# Mutating a minibinder against a DNA repair methyltransferase

Our target is methylated-DNA--[protein]-cysteine S-methyltransferase from a Vulcanimicrobiota bacterium.

Target sequence: MWSHRIADALRDRDEESAVVGSPFGARLYVACDTQGIVASRWTRAPTRDVAKRGDEALLGEAVRQLRAYFAGRLERFDVPLRLTGTPFEVAVWSAVAQLRTGTLISYADVARAIGRPRAYRGVARALARTPLALFIPAHRVVGADGRLKGASAASLRRRLITFESRLVRRRPS

Starting binder: MDEDEVEVEAEVPVTLSSGVRIYATLRQRVPRDASEEEVEEIKENAAEDFEELLEAADRRFFR

Here is the predicted structure of the unmutated complex.
Amino acid sequence: MWSHRIADALRDRDEESAVVGSPFGARLYVACDTQGIVASRWTRAPTRDVAKRGDEALLGEAVRQLRAYFAGRLERFDVPLRLTGTPFEVAVWSAVAQLRTGTLISYADVARAIGRPRAYRGVARALARTPLALFIPAHRVVGADGRLKGASAASLRRRLITFESRLVRRRPS
Amino acid sequence: MDEDEVEVEAEVPVTLSSGVRIYATLRQRVPRDASEEEVEEIKENAAEDFEELLEAADRRFFR
């Protein structure tokens, strides 16, 4: 009973959020509760800073990491994430969350990694429904020949891949 | 949605080998007429499935 009431209260409150600028012509809306990142999506909304740094240490850290990522200085986000989905979906998203900046692997690679080597179409479907844009770096998973599924060449996904590939070229090893 | 099924949720907190914390809410569909015992078993199975998939990924990505 009381745990459900706490969860309901969190869902009924305004979540702490920010809108962070990016070098790609889009901005990232990010929101957290007391436990982790609960929303992240690309938006055209104006940038909006964290209301007060001391109010939500988690949101402030998420924004700091986002800025470090856009500056090319972050290998991986490590803020807590809240994920909802089927066991398969959440396992796919959790595995992908561990990929480092500049990594590029196939849907089949993810399927093999989670012990379901035939489930590569299911992996693609799960990643098409990826929550928490950027914190789950779905852009690092592509089709076998490097083709981007479901996105045009001008897509934000391609811009993210290109951005990260330039960072790998500049970094020793 | 099939009206003969309802959705239940199992919560599984996990820390990935990278150190990232995940608060997972695992959704499962169950028959509307499932007993409380059957629902609990389905939730336990979902948690086990999730943990197995995740452990396999840890072995292959991050060893």
């Amino acid at each position: 009973m009381w745990s459900h009431r706490i969860a309901d209260a969190l869902r009924d409150r305004d979540e702490e959020s920010a809108v962070v600028g990016s070098p790609f012509g889009a901005r990232l809306y990010v929101a957290c509760d007391t436990q982790g990142i609960v929303a992240s999506r690309w938006t055209r909304a104006p940038t909006r800073d964290v209301a007060k740094r001391g109010d939500e240490a988690l949101l402030g850290e998420a924004v700091r990491q986002l800025r470090a990522y856009f500056a090319g200085r972050l290998e991986r986000f490590d803020v807590p994430l809240r994920l909802t989905g089927t066991p398969f979906e959440v396992a796919v998203w959790s595995a992908v969350a561990q990929l480092r900046t500049g990594t590029l692997i196939s849907y089949a690679d993810v399927a093999r990694a989670i012990g379901r080597p035939r489930a590569y179409r299911g992996v693609a479907r799960a990643l098409a429904r990826t929550p928490l844009a950027l914190f789950i770096p779905a852009h690092r998973v592509v089709g076998a020949d490097g083709r981007l599924k479901g996105a045009s060449a001008a897509s934000l996904r391609r811009r993210l891949i290109t951005f990260e590939s330039r960072l790998v070229r500049r970094r020793p090893s | 949605m099939d009206e003969d099924e309802v959705e239940v949720e199992a919560e599984v907190p996990v820390t990935l080998s990278s150190g990232v914390r995940i608060y997972a809410t695992l959704r499962q569909r169950v028959p509307r007429d499932a007993s409380e015992e059957e629902v609990e078993e389905i939730k336990e199975n979902a948690a086990e499935d999730f943990e197995e998939l995740l452990e396999a990924a840890d072995r292959r990505f991050f060893r």

Every structure and binding outcome we discuss is computed rather than measured.

## 1. L53A + A56N

L53A + A56N is predicted to make a better binder than the starting design, our first template. Both mutations sit on the binder's helix. Leu53 rests against the target's Ala91, Ile114 and Arg116, while alanine keeps only Ile114. Position 56 trades its packing on Ile114 for a light touch there. These thinner contacts don't explain the gain, but the variant becomes our template.

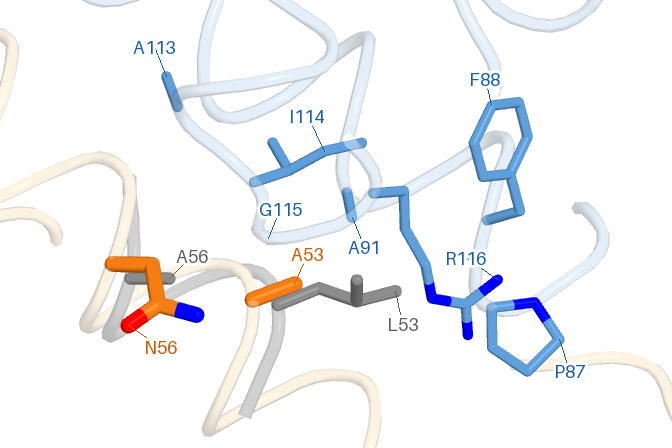
L53A + A56N near target Ala91, Ile114 and Arg116, with old side chains gray, new ones orange and target residues blue. Throughout, dashed lines are the polar contacts of just the one model drawn; a bond that most other predictions lack is treated as absent in the text.

## 2. I22K + F61M

As modelled, I22K + F61M probably leaves the binder holding the target far less tightly. Ile22, on the binder's second strand, normally meets target Leu81 and Leu83, while Phe61 on its helix covers target Ala95, Leu99, Ile105 and Ala113. The variant yields no reliable bound structure. Putting a charge against two leucines is a plausible cause, though we can't separate the mutations here.

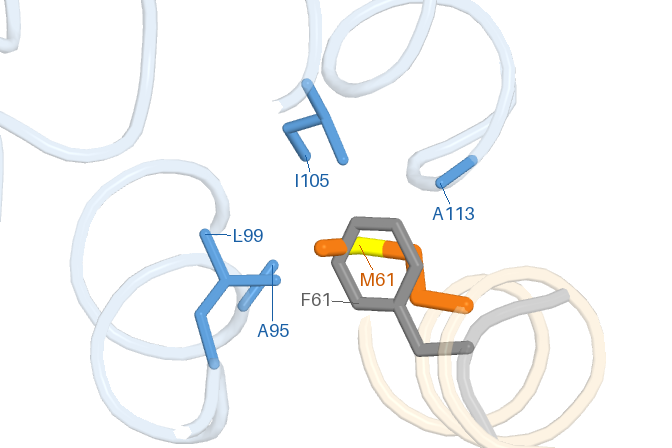
F61M with target Ala95, Leu99, Ile105 and Ala113.

## 3. D2G + A57V

Predicted affinity after D2G + A57V stands about level with the template's. Binder loop position 2 has no lasting target contact either way. On the helix, Val57 keeps alanine's backbone hydrogen bond to target Ala113 and also reaches Ala95 and Ile114. There seems to be room here, but little reward for filling it, and the template stays.

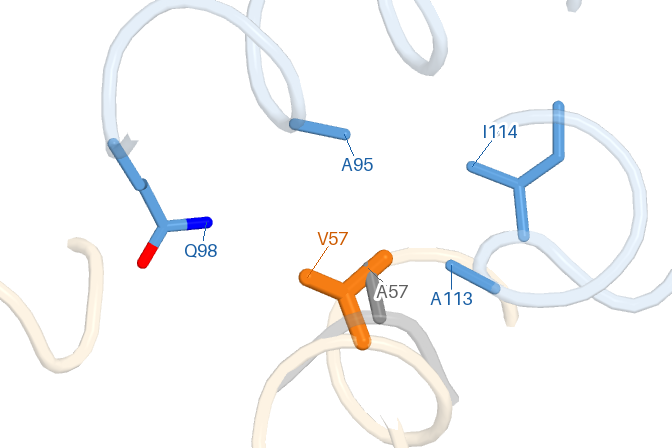
A57V with target Ala95, Ala113 and Ile114.

## 4. A53G + F62H

With A53G + F62H, we expect binding to fall sharply. On the binder's helix, Ala53 leans on target Ile114 and Phe62 on target Gln98, and their replacements only graze those partners. Glycine may loosen the helix, and histidine offers less nonpolar surface, so either could be responsible. We keep neither.

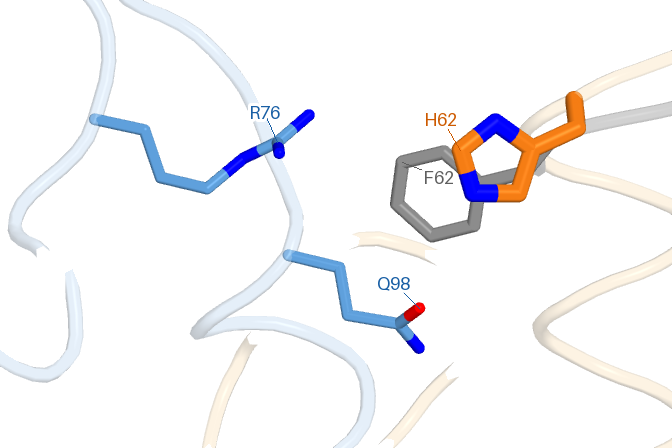
F62H with target Arg76 and Gln98.

## 5. L16S + A24W

L16S + A24W is predicted to be a much poorer binder than the template. On the binder's first strand, Leu16 lies against target Ser94 and Gln98, and serine lets go of both. On the second, Trp24 goes well beyond alanine's faint contacts, meeting target Pro87 and Val90 and hydrogen bonding to the Gly85 backbone. But the binder's loop loses hydrogen bonds to Gln98, so the new contacts may come at the expense of the existing fit.

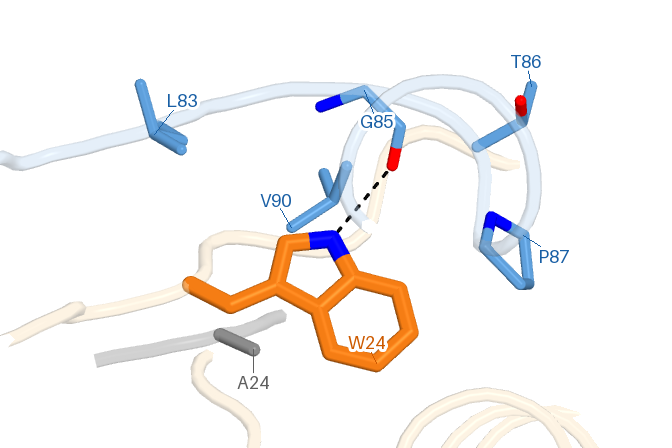
A24W with target Gly85, Pro87 and Val90.

## 6. L16M + Y23F

L16M + Y23F leaves computed binding about as tight as before. Binder Met16 gives up target Ser94 but stays on Gln98. On the second strand, Phe23 loses target Gln35 while keeping Pro80, Arg82 and the backbone hydrogen bonds to Leu81 and Leu83. These conservative swaps apparently preserve enough, and the template is unchanged.

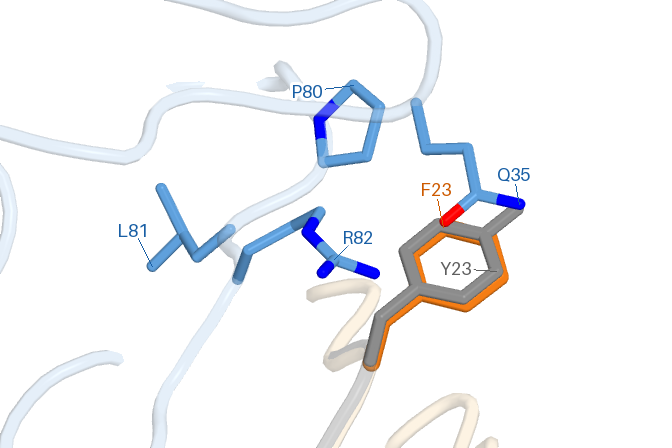
Y23F with target Gln35, Pro80, Leu81 and Arg82.

## 7. L54E + N56S

Predicted affinity after L54E + N56S falls far below the template's. On the binder's helix, Leu54 sits against target Ser94, which glutamate merely brushes. Ser56 engages more closely than asparagine, touching target Ile114 and hydrogen bonding to the Ala113 backbone. Perhaps that can't pay for a partly buried charge at 54. We leave both behind.

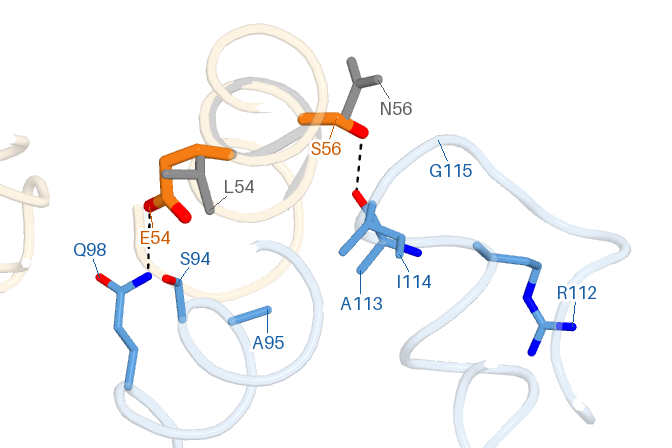
L54E + N56S with target Ser94, Ala95, Ala113 and Ile114.

## 8. Y23F + D58Q

With Y23F + D58Q, binding is expected to stay roughly level, so the template stands. This time binder Phe23 retains all of tyrosine's partners, and helix position 58 only skims target Gln98 with either side chain. Having seen Y23F twice, we can infer that the hydroxyl is dispensable.

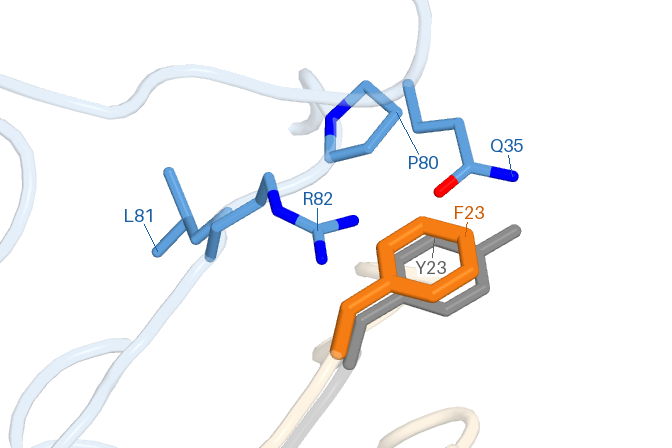
Y23F with target Gln35, Pro80, Leu81 and Arg82.

## 9. S17K + V20I

S17K + V20I is predicted to bind better than the template. In the binder's loop, lysine forfeits Ser17's hydrogen bond to target Gln98, but binder Ser18 and Asp58 each gain one there. On the second strand, Val20 contacts only target Leu81, whereas isoleucine also reaches Arg76, Asp78 and Ala97. That fuller fit may help, although neither mutation is tested alone. This is our new template.

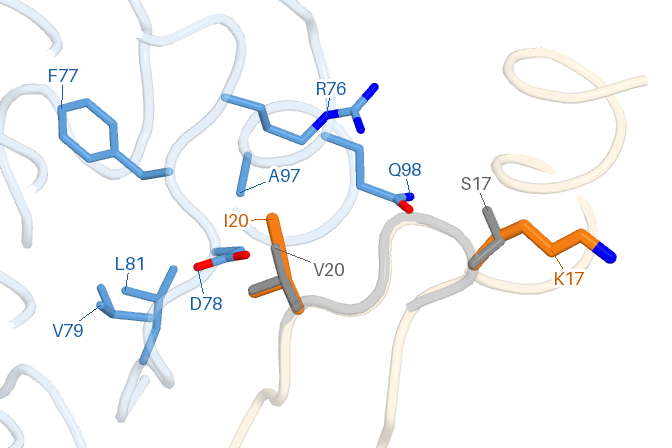
S17K + V20I with target Arg76, Asp78, Leu81, Ala97 and Gln98.

## 10. A46R + F61V

As modelled, A46R + F61V probably leaves the binder attached less tightly. Both sit on its helix, where position 46 hardly meets target Pro87 before or after. Val61 keeps target Ile105 and Ala113 but loses phenylalanine's contacts with Ala95 and Leu99. Valine may be too short for this hydrophobic patch, and we keep the template.

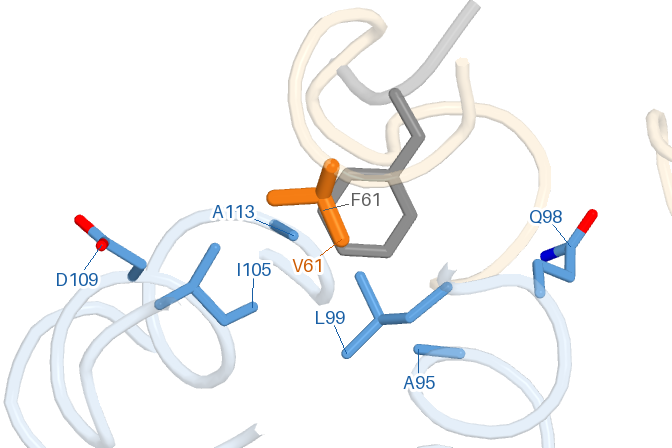
F61V with target Ala95, Leu99, Ile105 and Ala113.

## 11. K17L + F61M

Predicted affinity after K17L + F61M is about equal to the template's, which stays. Binder position 17 remains at the fringe of target Gln98. Met61 misses target Ile105 but still spans Ala95, Leu99 and Ala113, so a long nonpolar chain seems adequate. Looking back, that points toward I22K as the trouble in variant 2.

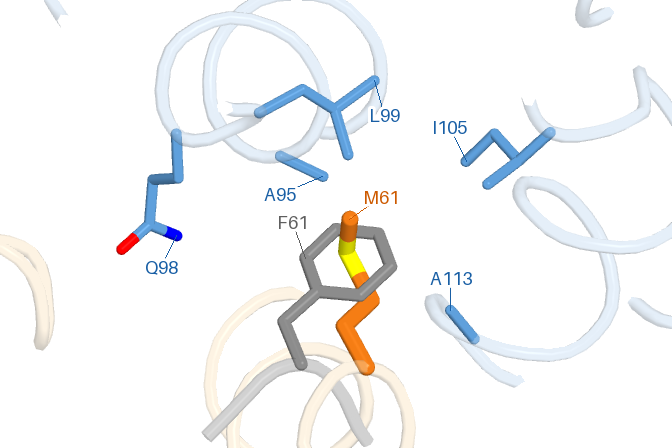
F61M with target Ala95, Leu99, Ile105 and Ala113.

## 12. L16F + Y23N

With L16F + Y23N, binding is expected to drop steeply. Binder Phe16 keeps leucine's partners, yet nearby Ser18 loses contacts with target Arg76 and Gln98. Binder Asn23 preserves the strand pairing and hydrogen bonds to the target's Gln35 backbone, but no longer covers Pro80. Losing the ring at 23, crowding the loop, or both could explain it.

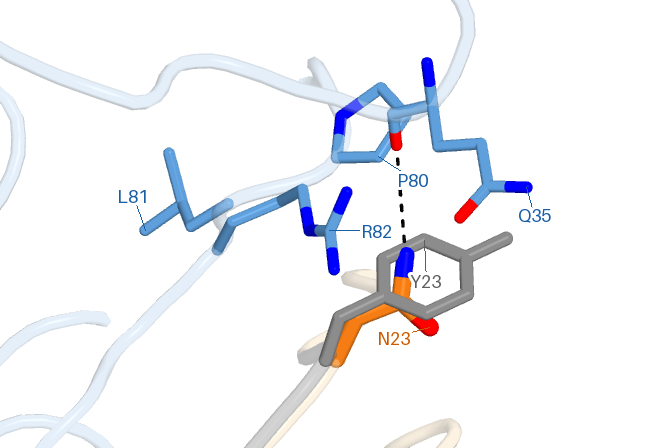
Y23N with target Gln35, Pro80, Leu81 and Arg82.

## 13. I20L + I22L

I20L + I22L is predicted to be a poorer binder than the template. Binder Leu20 loses target Arg76 and Ala97. Binder Leu22 keeps target Leu81 and Leu83 and adds Ser94, while the helix's Leu54 loses Ala91 and Ser94. Notice that only the branching changes. Isoleucine branches at the beta carbon, which generally suits strands and may matter here.

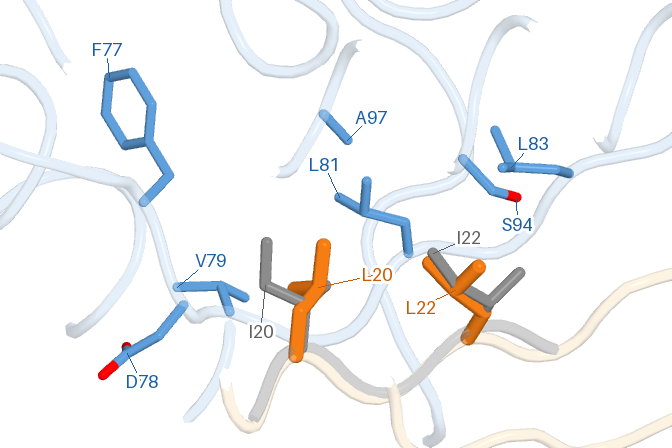
I20L + I22L with target Asp78, Leu81, Leu83, Ser94 and Ala97.

## 14. I20T + I22V

We expect I20T + I22V to leave the binder holding on about as tightly. Binder Thr20 retains only target Leu81, and Val22 only Leu83, so contacts alone don't explain the tie. Both residues are beta-branched, however, which suggests that shape counts for more than reach. The template keeps its isoleucines.

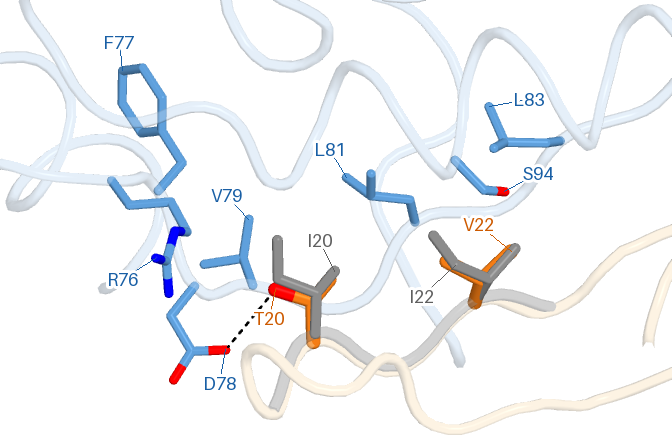
I20T + I22V with target Leu81 and Leu83.

## 15. S18F + R27Y

Predicted affinity after S18F + R27Y lies far below the template's. On the binder's second strand, Tyr27 reproduces arginine's contacts with target Thr84 and Gly85. In its loop, Phe18 keeps target Arg76 but loses serine's hydrogen bonds to Gln98, and binder Ile20 slips off Arg76, Leu81 and Ala97. That makes the bulky loop mutation the likelier cause.

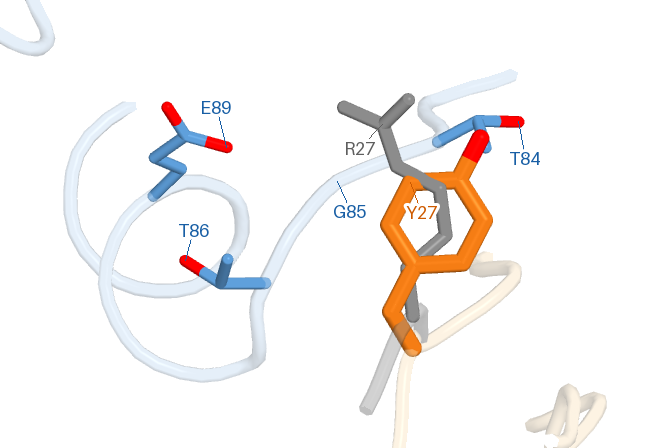
R27Y with target Thr84, Gly85 and Thr86.

## 16. I20F + L26N

With I20F + L26N, we expect much weaker binding. Binder Phe20 exchanges target Arg76 and Asp78 for Gln98. Further along the strand, Leu26 rests on target Pro87 and Val90, whereas polar asparagine scarcely reaches Pro87. The whole binder shifts, perhaps pushed by the ring or released by the missing leucine, and we keep the template.

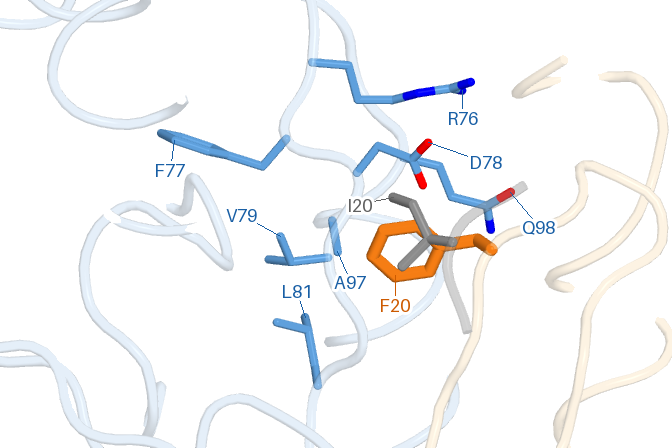
I20F with target Arg76, Asp78, Leu81, Ala97 and Gln98.

## 17. I22M + L26M

I22M + L26M is predicted to bind far more weakly than the template. Both binder methionines keep their predecessors' partners, and Met22 adds target Ser94, so those contacts don't explain the loss. As with Leu22, the binder's Leu54 comes off target Ala91. Flexible, unbranched chains may brace this strand less well.

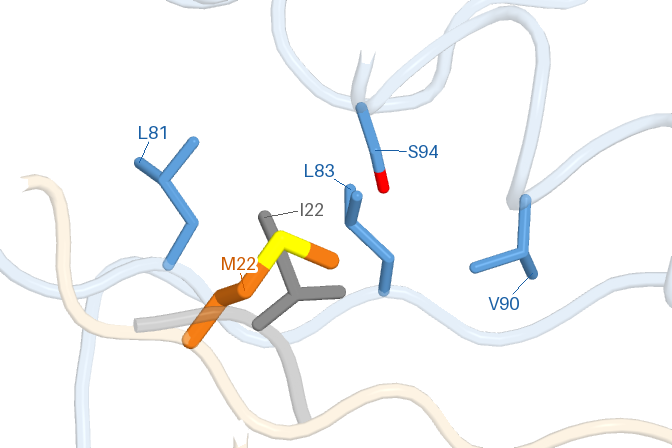
I22M with target Leu81, Leu83, Val90 and Ser94.

## What this target asks of a binder

Our best design is variant 9, carrying S17K + V20I + L53A + A56N, and it is predicted to bind better than the start.

Final binder: MDEDEVEVEAEVPVTLKSGIRIYATLRQRVPRDASEEEVEEIKENAAEDFEEALENADRRFFR

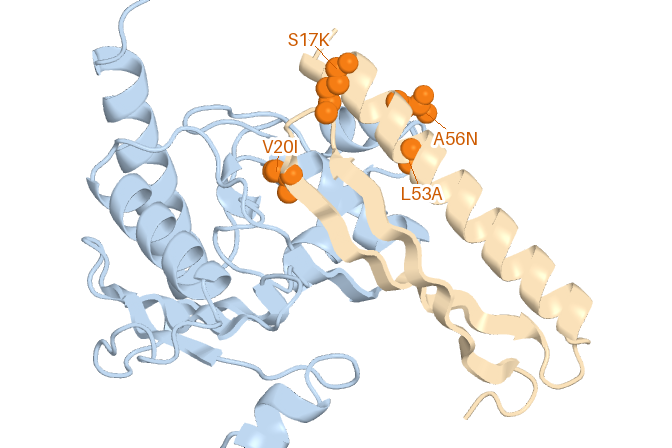
The whole final complex, with the target pale blue, the binder pale orange and side chains that differ from the start as orange spheres.

Because mutations come in pairs, our preferences at single positions are inferences. The predictions favor a binder strand whose Arg21, Tyr23, Thr25 and Arg27 pair through the backbone with target Leu81, Leu83 and Gly85. Along that strand, they favor beta-branched residues at 20 and 22, an aromatic ring at 23 and leucine at 26.

Around target Gln98, they favor leucine or methionine at binder position 16, a small hydrogen-bonding serine at 18 and phenylalanine at 62. On the helix, they favor alanine at 53 against target Ile114, leucine at 54 against Ala91 and Ser94, and phenylalanine or methionine at 61 over Ala95, Leu99 and Ala113.

They argue against charges at binder positions 22 and 54, glycine at 53, and bulky rings at 18, 20 and 24. Above all, they favor preserving the fit of strand, loop and helix together, since extra contacts at one position often accompany weaker predicted binding.